Shaping a minibinder for the FAS1 domain of Arabidopsis fasciclin-like arabinogalactan protein 3

How can a small helical protein grip a surface where nonpolar side chains lie among charges of both signs? It has to cover the greasy patches without stranding a charge away from water or beside another of the same sign. That is the problem posed by this site on the FAS1 domain of fasciclin-like arabinogalactan protein 3 from Arabidopsis thaliana.

The target sequence is: VNITRVLEKYPEFSTMTELLAKTELTPIINKRQTITVLALNNDAIGSISGRPEEEVKNILMNHVVLDYFDELKLKALKEKSTLLTTLYQSTGLGQQQNGFLNCTKSNGKIYFGSGVKGAPQTAEYITTVFRNPYNLSVVQISMPI

The starting binder, 84 residues long, is: SKPWEKYVWDAIYELFTMFEAAMESEDDRRKLRLLKRAKRRMEFYLRELKRLIKENNYDPELVELFEYVMEMKEEAKKEIRDLQ

The two are predicted to dock like this:
């Protein structure tokens, strides 16, 4: 798995690629046997890119799911709402539901949000960026979680 | 919605559940056994999908789902080879 080689093919994900490297998440992602990355294009990531590096790192860890989920697998989930485990959850830094990602299916669309009660569920699945079944899935979402 | 959708999407869910359970096994003998079971189930659903494709005039969505299950079966075969 090489998330940098995947994302570098797409100029619209250049900021995310840079931030993953700067926060030292790239080698952690590349060591995982199965992973899903929720990618933010340069427009969407702008709202977080200027924040303190540790805050950016924590936010980006919420965009790394510790299992393989492509579009068809997400559509096949039986529940309207499903909690997914993120890299942030695995650190133990989160409390309660912090660090879980909630995947919601509504009106034929797929949305993501924090698993924290009451959190907005507004980050929409946009498209598949890359699939290496069943090791790496990279999907684009509309806004940060 | 199409009459085959629930059946086929339930099959897809079953297959990835079986495949993931196999891949999560820490014991290689159990993992191999579960992979072979999952592969047989994939083969069953591939036959069902071939029938449905013919019955539904090669509906492009059914063809896509058939190809997805074929892809999963090829990955299962690779994992089985790696364990033998």
């Amino acid at each position: 798995v090489n998330i940098t080689r995947v994302l570098e093919k797409y100029p619209e994900f250049s900021t995310m690629t840079e931030l993953l490297a700067k926060t030292e998440l790239t080698p952690i992602i590349n060591k995982r046997q199965t992973i899903t990355v929720l990618a933010l294009n340069n427009d969407a990531i702008g709202s977080i890119s200027g924040r303190p590096e540790e805050e950016v790192k924590n936010i980006l860890m919420n965009h790394v799911v510790l299992d393989y989920f492509d579009e068809l697998k997400l559509k096949a989930l039986k529940e309207k709402s499903t909690l997914l485990t993120t890299l942030y959850q695995s650190t133990g830094l989160g409390q309660q539901q912090n660090g879980f990602l909630n995947c919601t299916k509504s009106n034929g669309k797929i949305y993501f949000g924090s698993g924290v009660k009451g959190a907005p569920q507004t980050a929409e699945y946009i498209t598949t960026v890359f699939r290496n079944p069943y090791n790496l899935s990279v999907v684009q979402i509309s806004m940060p979680i | 919605s199409k009459p085959w959708e629930k059946y086929v999407w339930d099959a897809i869910y079953e297959l990835f559940t079986m495949f993931e359970a196999a891949m999560e096994s820490e014991d290689d003998r159990r993992k191999l056994r579960l992979l072979k079971r999952a592969k047989r189930r994939m083969e069953f659903y591939l036959r069902e999908l071939k029938r449905l494709i013919k019955e539904n005039n090669y509906d492009p969505e059914l063809v896509e789902l058939f190809e997805y299950v074929m892809e999963m079966k090829e990955e299962a075969k690779k994992e089985i080879r790696d364990l033998q």

All structures and outcomes here are computed, not measured, and real binding may differ. Each step makes replacements in the current lead, meaning the best binder so far.

Is the interaction likely to be reinforced by F19I/E75L? No, it is predicted to stay about the same, so the start remains the current lead. Binder Phe19 in helix 1 and Glu75 in helix 3 both rest against the target's loop residue Tyr134, as do their replacements. That ring seems to accept aliphatic neighbours too.

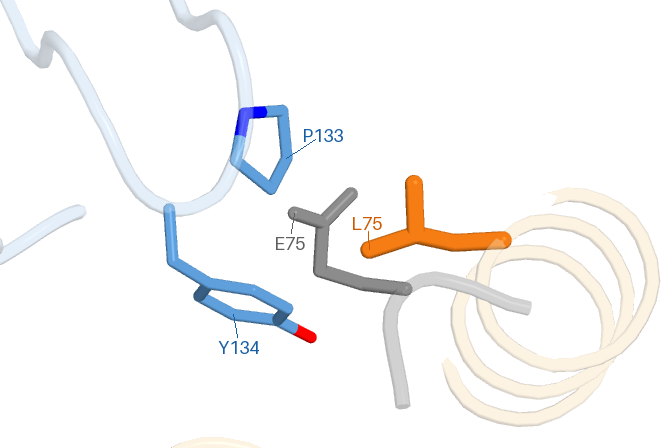
E75L is shown near target Pro133 and Tyr134, with the old side chain gray, the new one orange and target residues blue. Dashes in these pictures mark polar contacts in a single prediction; the text counts only contacts that most of the models share.

Does W9E/F16Y improve or worsen predicted binding? It worsens it greatly and is dropped. In the current lead, Trp9 covers target Leu72, Lys75 and Ala76, while Phe16 lies against target Lys73. The variant cannot be placed reliably. Both replacements add polarity where helix 1 meets the target helix, which may spoil the packing.

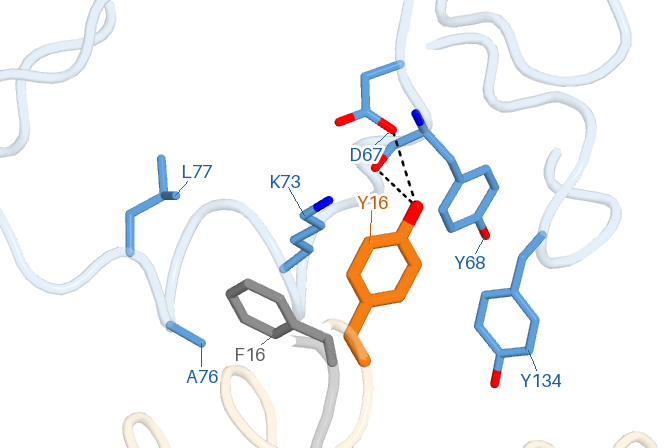
F16Y is shown with target residues including Lys73, Ala76 and Tyr134.

Does I12T/Y68V sacrifice modelled binding strength? Yes, a great deal, and the current lead stands. Binder Ile12 touches target Ala76, and binder Tyr68, in helix 3, hydrogen-bonds to target Asp70 while leaning on Leu72. No dependable complex emerges afterwards. Threonine is less hydrophobic and valine lacks tyrosine's reach and hydroxyl, so either could be responsible.

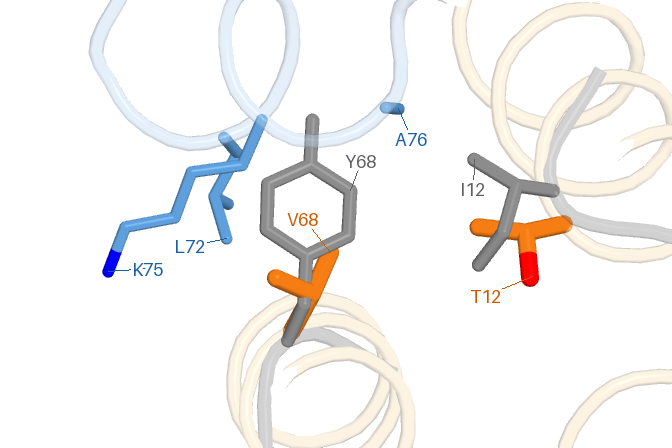
I12T/Y68V is shown near target Leu72, Lys75 and Ala76, with the old binder laid onto the new pose.

Does E20N/E71M/E75V reduce the binder's expected hold? Yes, sharply, so it is set aside. Binder Glu20 forms a salt bridge with target Lys73, Glu71 forms one with target Arg131, and Glu75 meets target Tyr134. With these acids gone, the binder's position is uncertain. Losing the partners for the target's positive charges is a plausible cause.

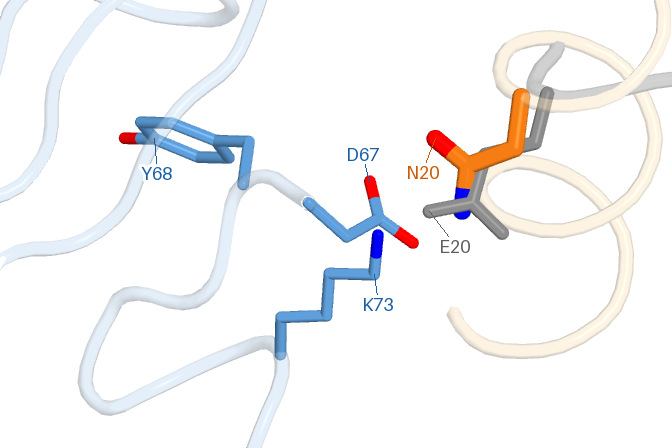
E20N is shown with target Asp67, Tyr68 and Lys73.

If we swap in E20D/E75N, is the binder predicted to hold on differently? Yes, it holds on better and becomes the current lead. Binder Asp20 keeps the bridge to target Lys73 and still sits near the like charge of target Asp67. Binder Asn75 touches target Tyr134 as the glutamate does. Both side chains are shorter, but the unchanged contacts do not explain the gain.

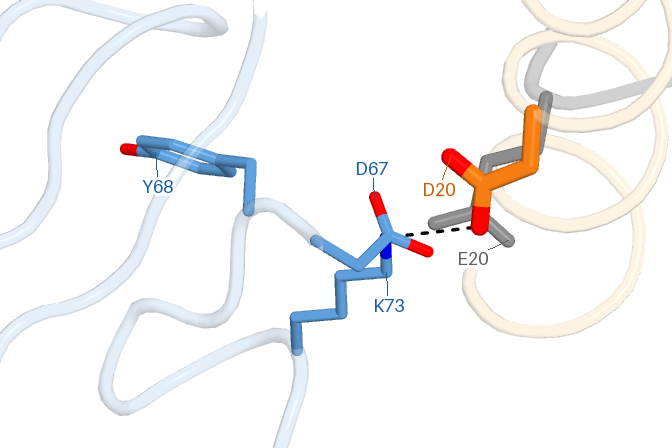
E20D is shown with target Asp67, Tyr68 and Lys73.

Is Y13L/F16D likely to reinforce the interaction? No, it is predicted to undermine it severely and is discarded. Binder Tyr13 in helix 1 spans target Ala76, Leu77 and Lys78, and binder Phe16 meets target Lys73. Without these rings, no convincing arrangement appears. An acid near a lysine might look attractive, but it probably cannot replace broad aromatic packing.

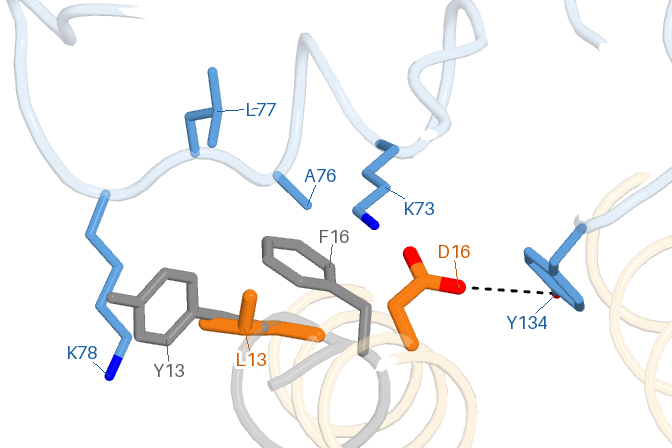
Y13L/F16D is shown with target Lys73, Ala76, Leu77, Lys78 and Tyr134.

Can you tell whether Y13E/E64A improves or worsens computed binding? It worsens it, and the current lead stays. Binder Glu13 keeps only target Lys78 of the tyrosine's partners, giving up Ala76 and Leu77. Binder Glu64 in helix 3 merely grazes target Leu72, and alanine there makes no lasting contact, so the loss at position 13 is the likelier cause.

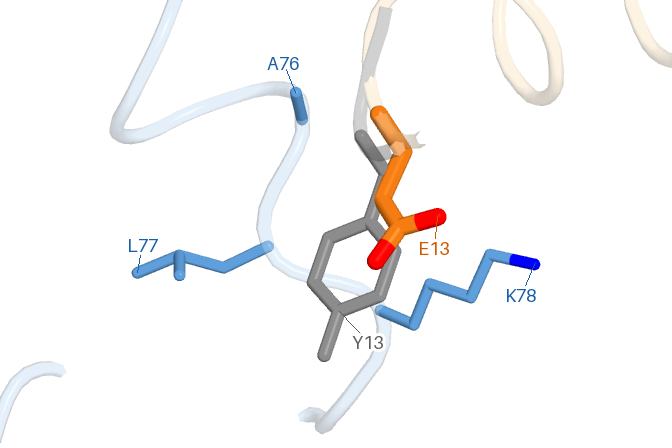
Y13E is shown with target Ala76, Leu77 and Lys78.

Does I12Y/Y13D sacrifice predicted strength? Yes, heavily, and it is not kept. Binder Ile12 and Tyr13 share target Ala76 in the current lead, whereas the variant has no trustworthy placement. A bulky ring at 12 may crowd the target helix just as a short acid at 13 withdraws packing surface.

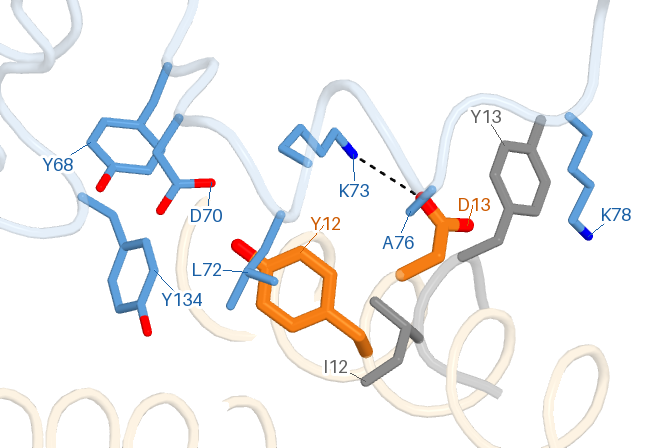
I12Y/Y13D is shown with target residues including Leu72, Lys73, Ala76 and Lys78.

Does I12Y/K31T/N75L reduce the modelled hold? Yes, by a wide margin, leaving the current lead in place. Beforehand, binder Ile12 meets target Ala76, Asn75 meets target Tyr134, and Lys31 in helix 2 has no stable partner on the target. The new contacts cannot be read reliably. Leucine at 75 is tolerated in the first step, so suspicion falls on Tyr12, though it is not tested alone.

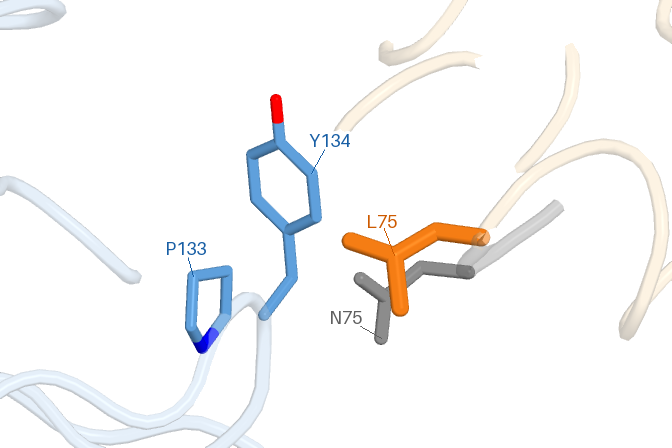
N75L is shown with target Pro133 and Tyr134.

With W9M/F19E swapped in, does the predicted hold change? Yes, it weakens, and the pair is dropped. Binder Met9 still reaches target Leu72, Lys75 and Ala76, and Glu19 still meets target Tyr134, although binder Glu71 slips off target Pro133. The cost may come from a smaller surface at 9 or from a partly buried charge at 19.

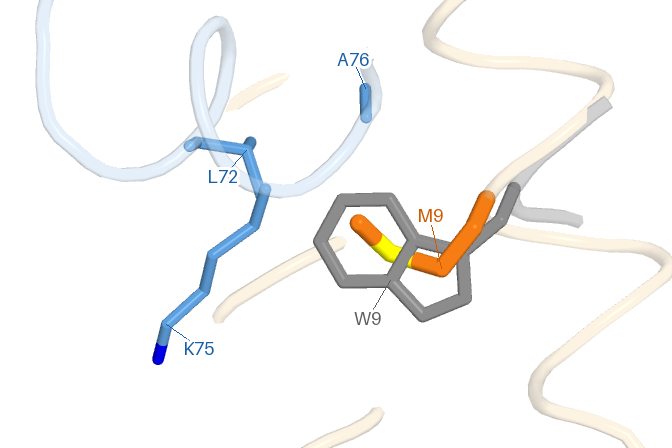
W9M is shown with target Leu72, Lys75 and Ala76.

Is the interaction likely to be reinforced by F16E/E71Y? No, it is expected to be badly undermined, so the current lead stands. The replacements remove the binder ring lying on target Lys73 and the acid that pairs with target Arg131 beside Pro133. No credible complex results. Every more polar residue tried at 16 accompanies a large loss, suggesting that this position needs to stay nonpolar.

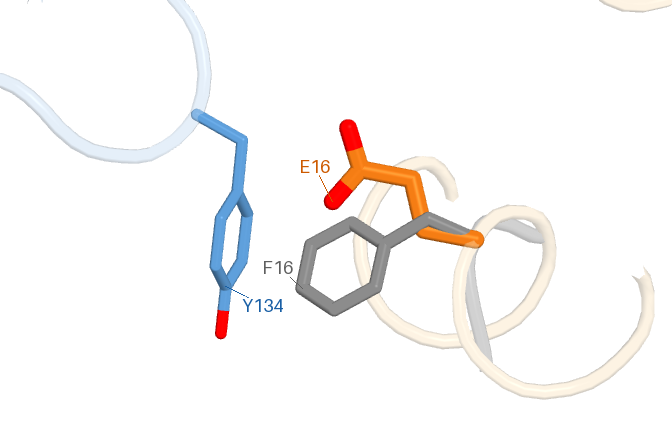
F16E is shown near target Tyr134, with the old binder laid onto the new pose.

Does Y13D/E64L improve or worsen modelled binding? It worsens it and is set aside. Binder Asp13 retains target Ala76 and Lys78 but loses Leu77, and binder Leu64 gives up the glutamate's faint touch on target Leu72. Again, an acid seems a poor substitute for the ring. Y13D fares worse alongside I12Y than here, which adds to the case against bulk at 12.

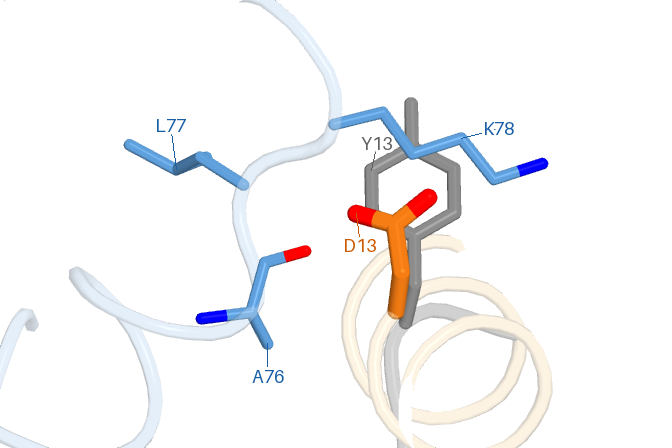
Y13D is shown with target Ala76, Leu77 and Lys78.

Does K31N/M72F sacrifice computed strength? No, it is roughly preserved, and the current lead is retained. Binder position 31 still makes no lasting contact. In helix 3, Phe72 keeps methionine's contact with target Tyr134 and adds Pro133, while binder Asp20 and the Phe16 backbone gain hydrogen bonds to Tyr134. However, binder Trp9, Tyr13 and Asn75 each lose some packing, so gains and losses may cancel.

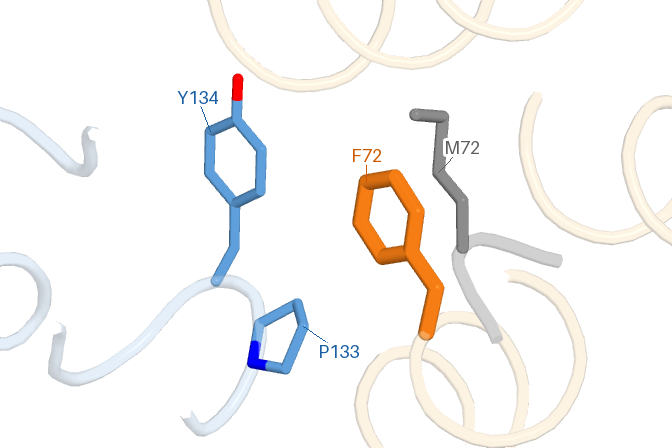
M72F is shown with target Pro133 and Tyr134.

If we swap in W9Y/F19M/E24K, is the hold predicted to differ? Yes, it is far better, and this variant becomes the current lead. The binder shifts on the target. Its Tyr9 only brushes target Leu72, in place of tryptophan's broad contact, and its Met19 stays on target Tyr134. Binder Glu24 in helix 1 sits near target Asp67, whereas Lys24 has no steady partner, so that replacement may relieve repulsion.

Binder Phe16 now reaches target Leu72, and both its backbone and binder Asp20 hydrogen-bond to target Tyr134. Binder Glu71 loses its salt bridge, and Tyr13 and Asn75 lose some packing. The same hydrogen bonds appear in the preceding, neutral step, so they are unlikely to be the whole explanation, and no single replacement can take the credit.

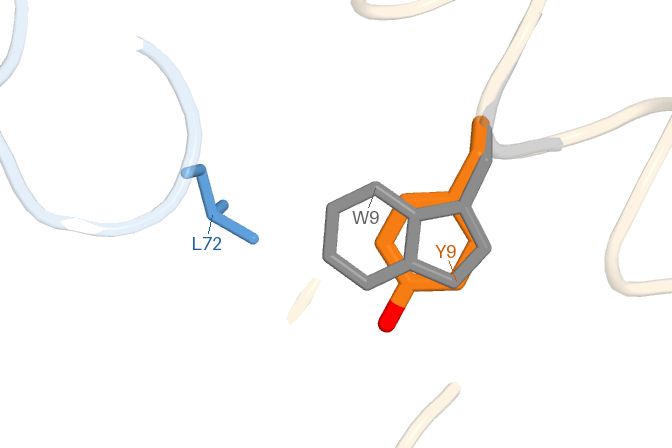
W9Y is shown near target Leu72, with the old binder laid onto the new pose.

Does L65I/E79R reduce the expected hold? No, it becomes slightly firmer, and both replacements are kept. Binder position 65 only skims target Leu72 with either side chain. Further along helix 3, binder Glu79 simply rests on target Gln33, while Arg79 also hydrogen-bonds to target Asn135 and the backbones of Gln33 and Tyr134. Arginine's long reach and hydrogen-bond donors plausibly suit these loops. Binder Asn75 also gains a hydrogen bond to target Asn135, and binder Asp10 a salt bridge to target Lys78.

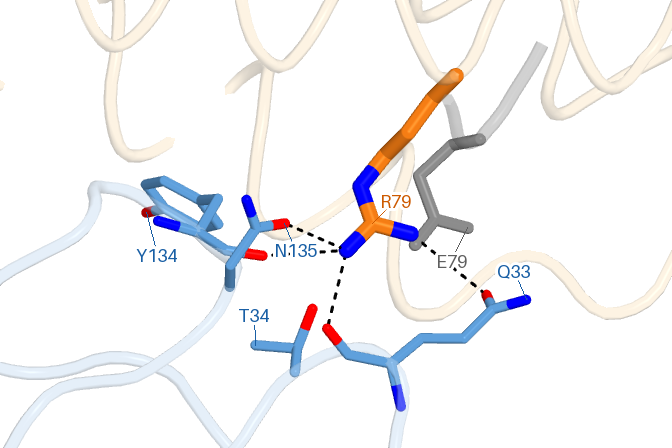
E79R is shown with target Gln33, Thr34, Tyr134 and Asn135.

The best design overall carries W9Y/F19M/E20D/E24K/L65I/E75N/E79R. It is predicted to bind far better than the start, with a confidently modelled interface.

Its sequence is: SKPWEKYVYDAIYELFTMMDAAMKSEDDRRKLRLLKRAKRRMEFYLRELKRLIKENNYDPELVEIFEYVMEMKENAKKRIRDLQ

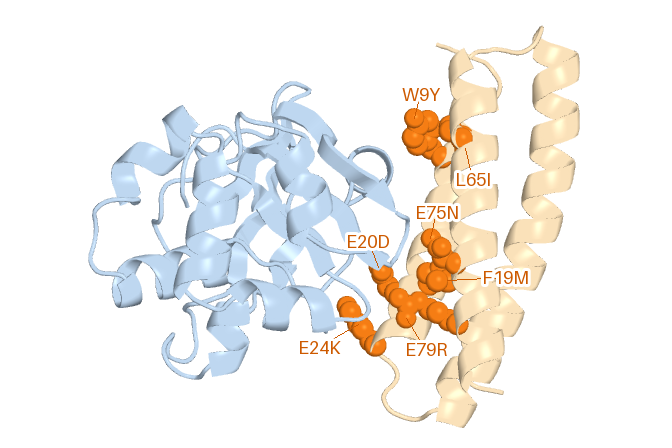
The whole final complex is shown with the target pale blue, the binder pale orange and side chains that differ from the start as orange spheres.

What, then, does this target want? Because replacements come in groups, preferences at single positions are inferences. On binder helix 1, the predictions favor compact, nonpolar Ile12 against target Leu72, aromatic Tyr13 over target Leu77 and Lys78, and Phe16 between the target helix and Tyr134. They also favor a ring at binder position 9 and an uncharged, hydrophobic side chain at 19. On helix 3, binder Tyr68 combines packing with a hydrogen bond to target Asp70, and methionine or phenylalanine at 72 covers target Pro133 and Tyr134.

Around this core, the predictions favor binder acids at 10, 20 and 71, facing target Lys78, Lys73 and Arg131 respectively, and hydrogen-bonding side chains such as Asn75 and Arg79 near target Asn135. They disfavor acids at binder positions 9, 13, 16, 19 and perhaps 24, added polarity at 16, a bulky ring at 12, and stripping away the acids at 20 and 71 together.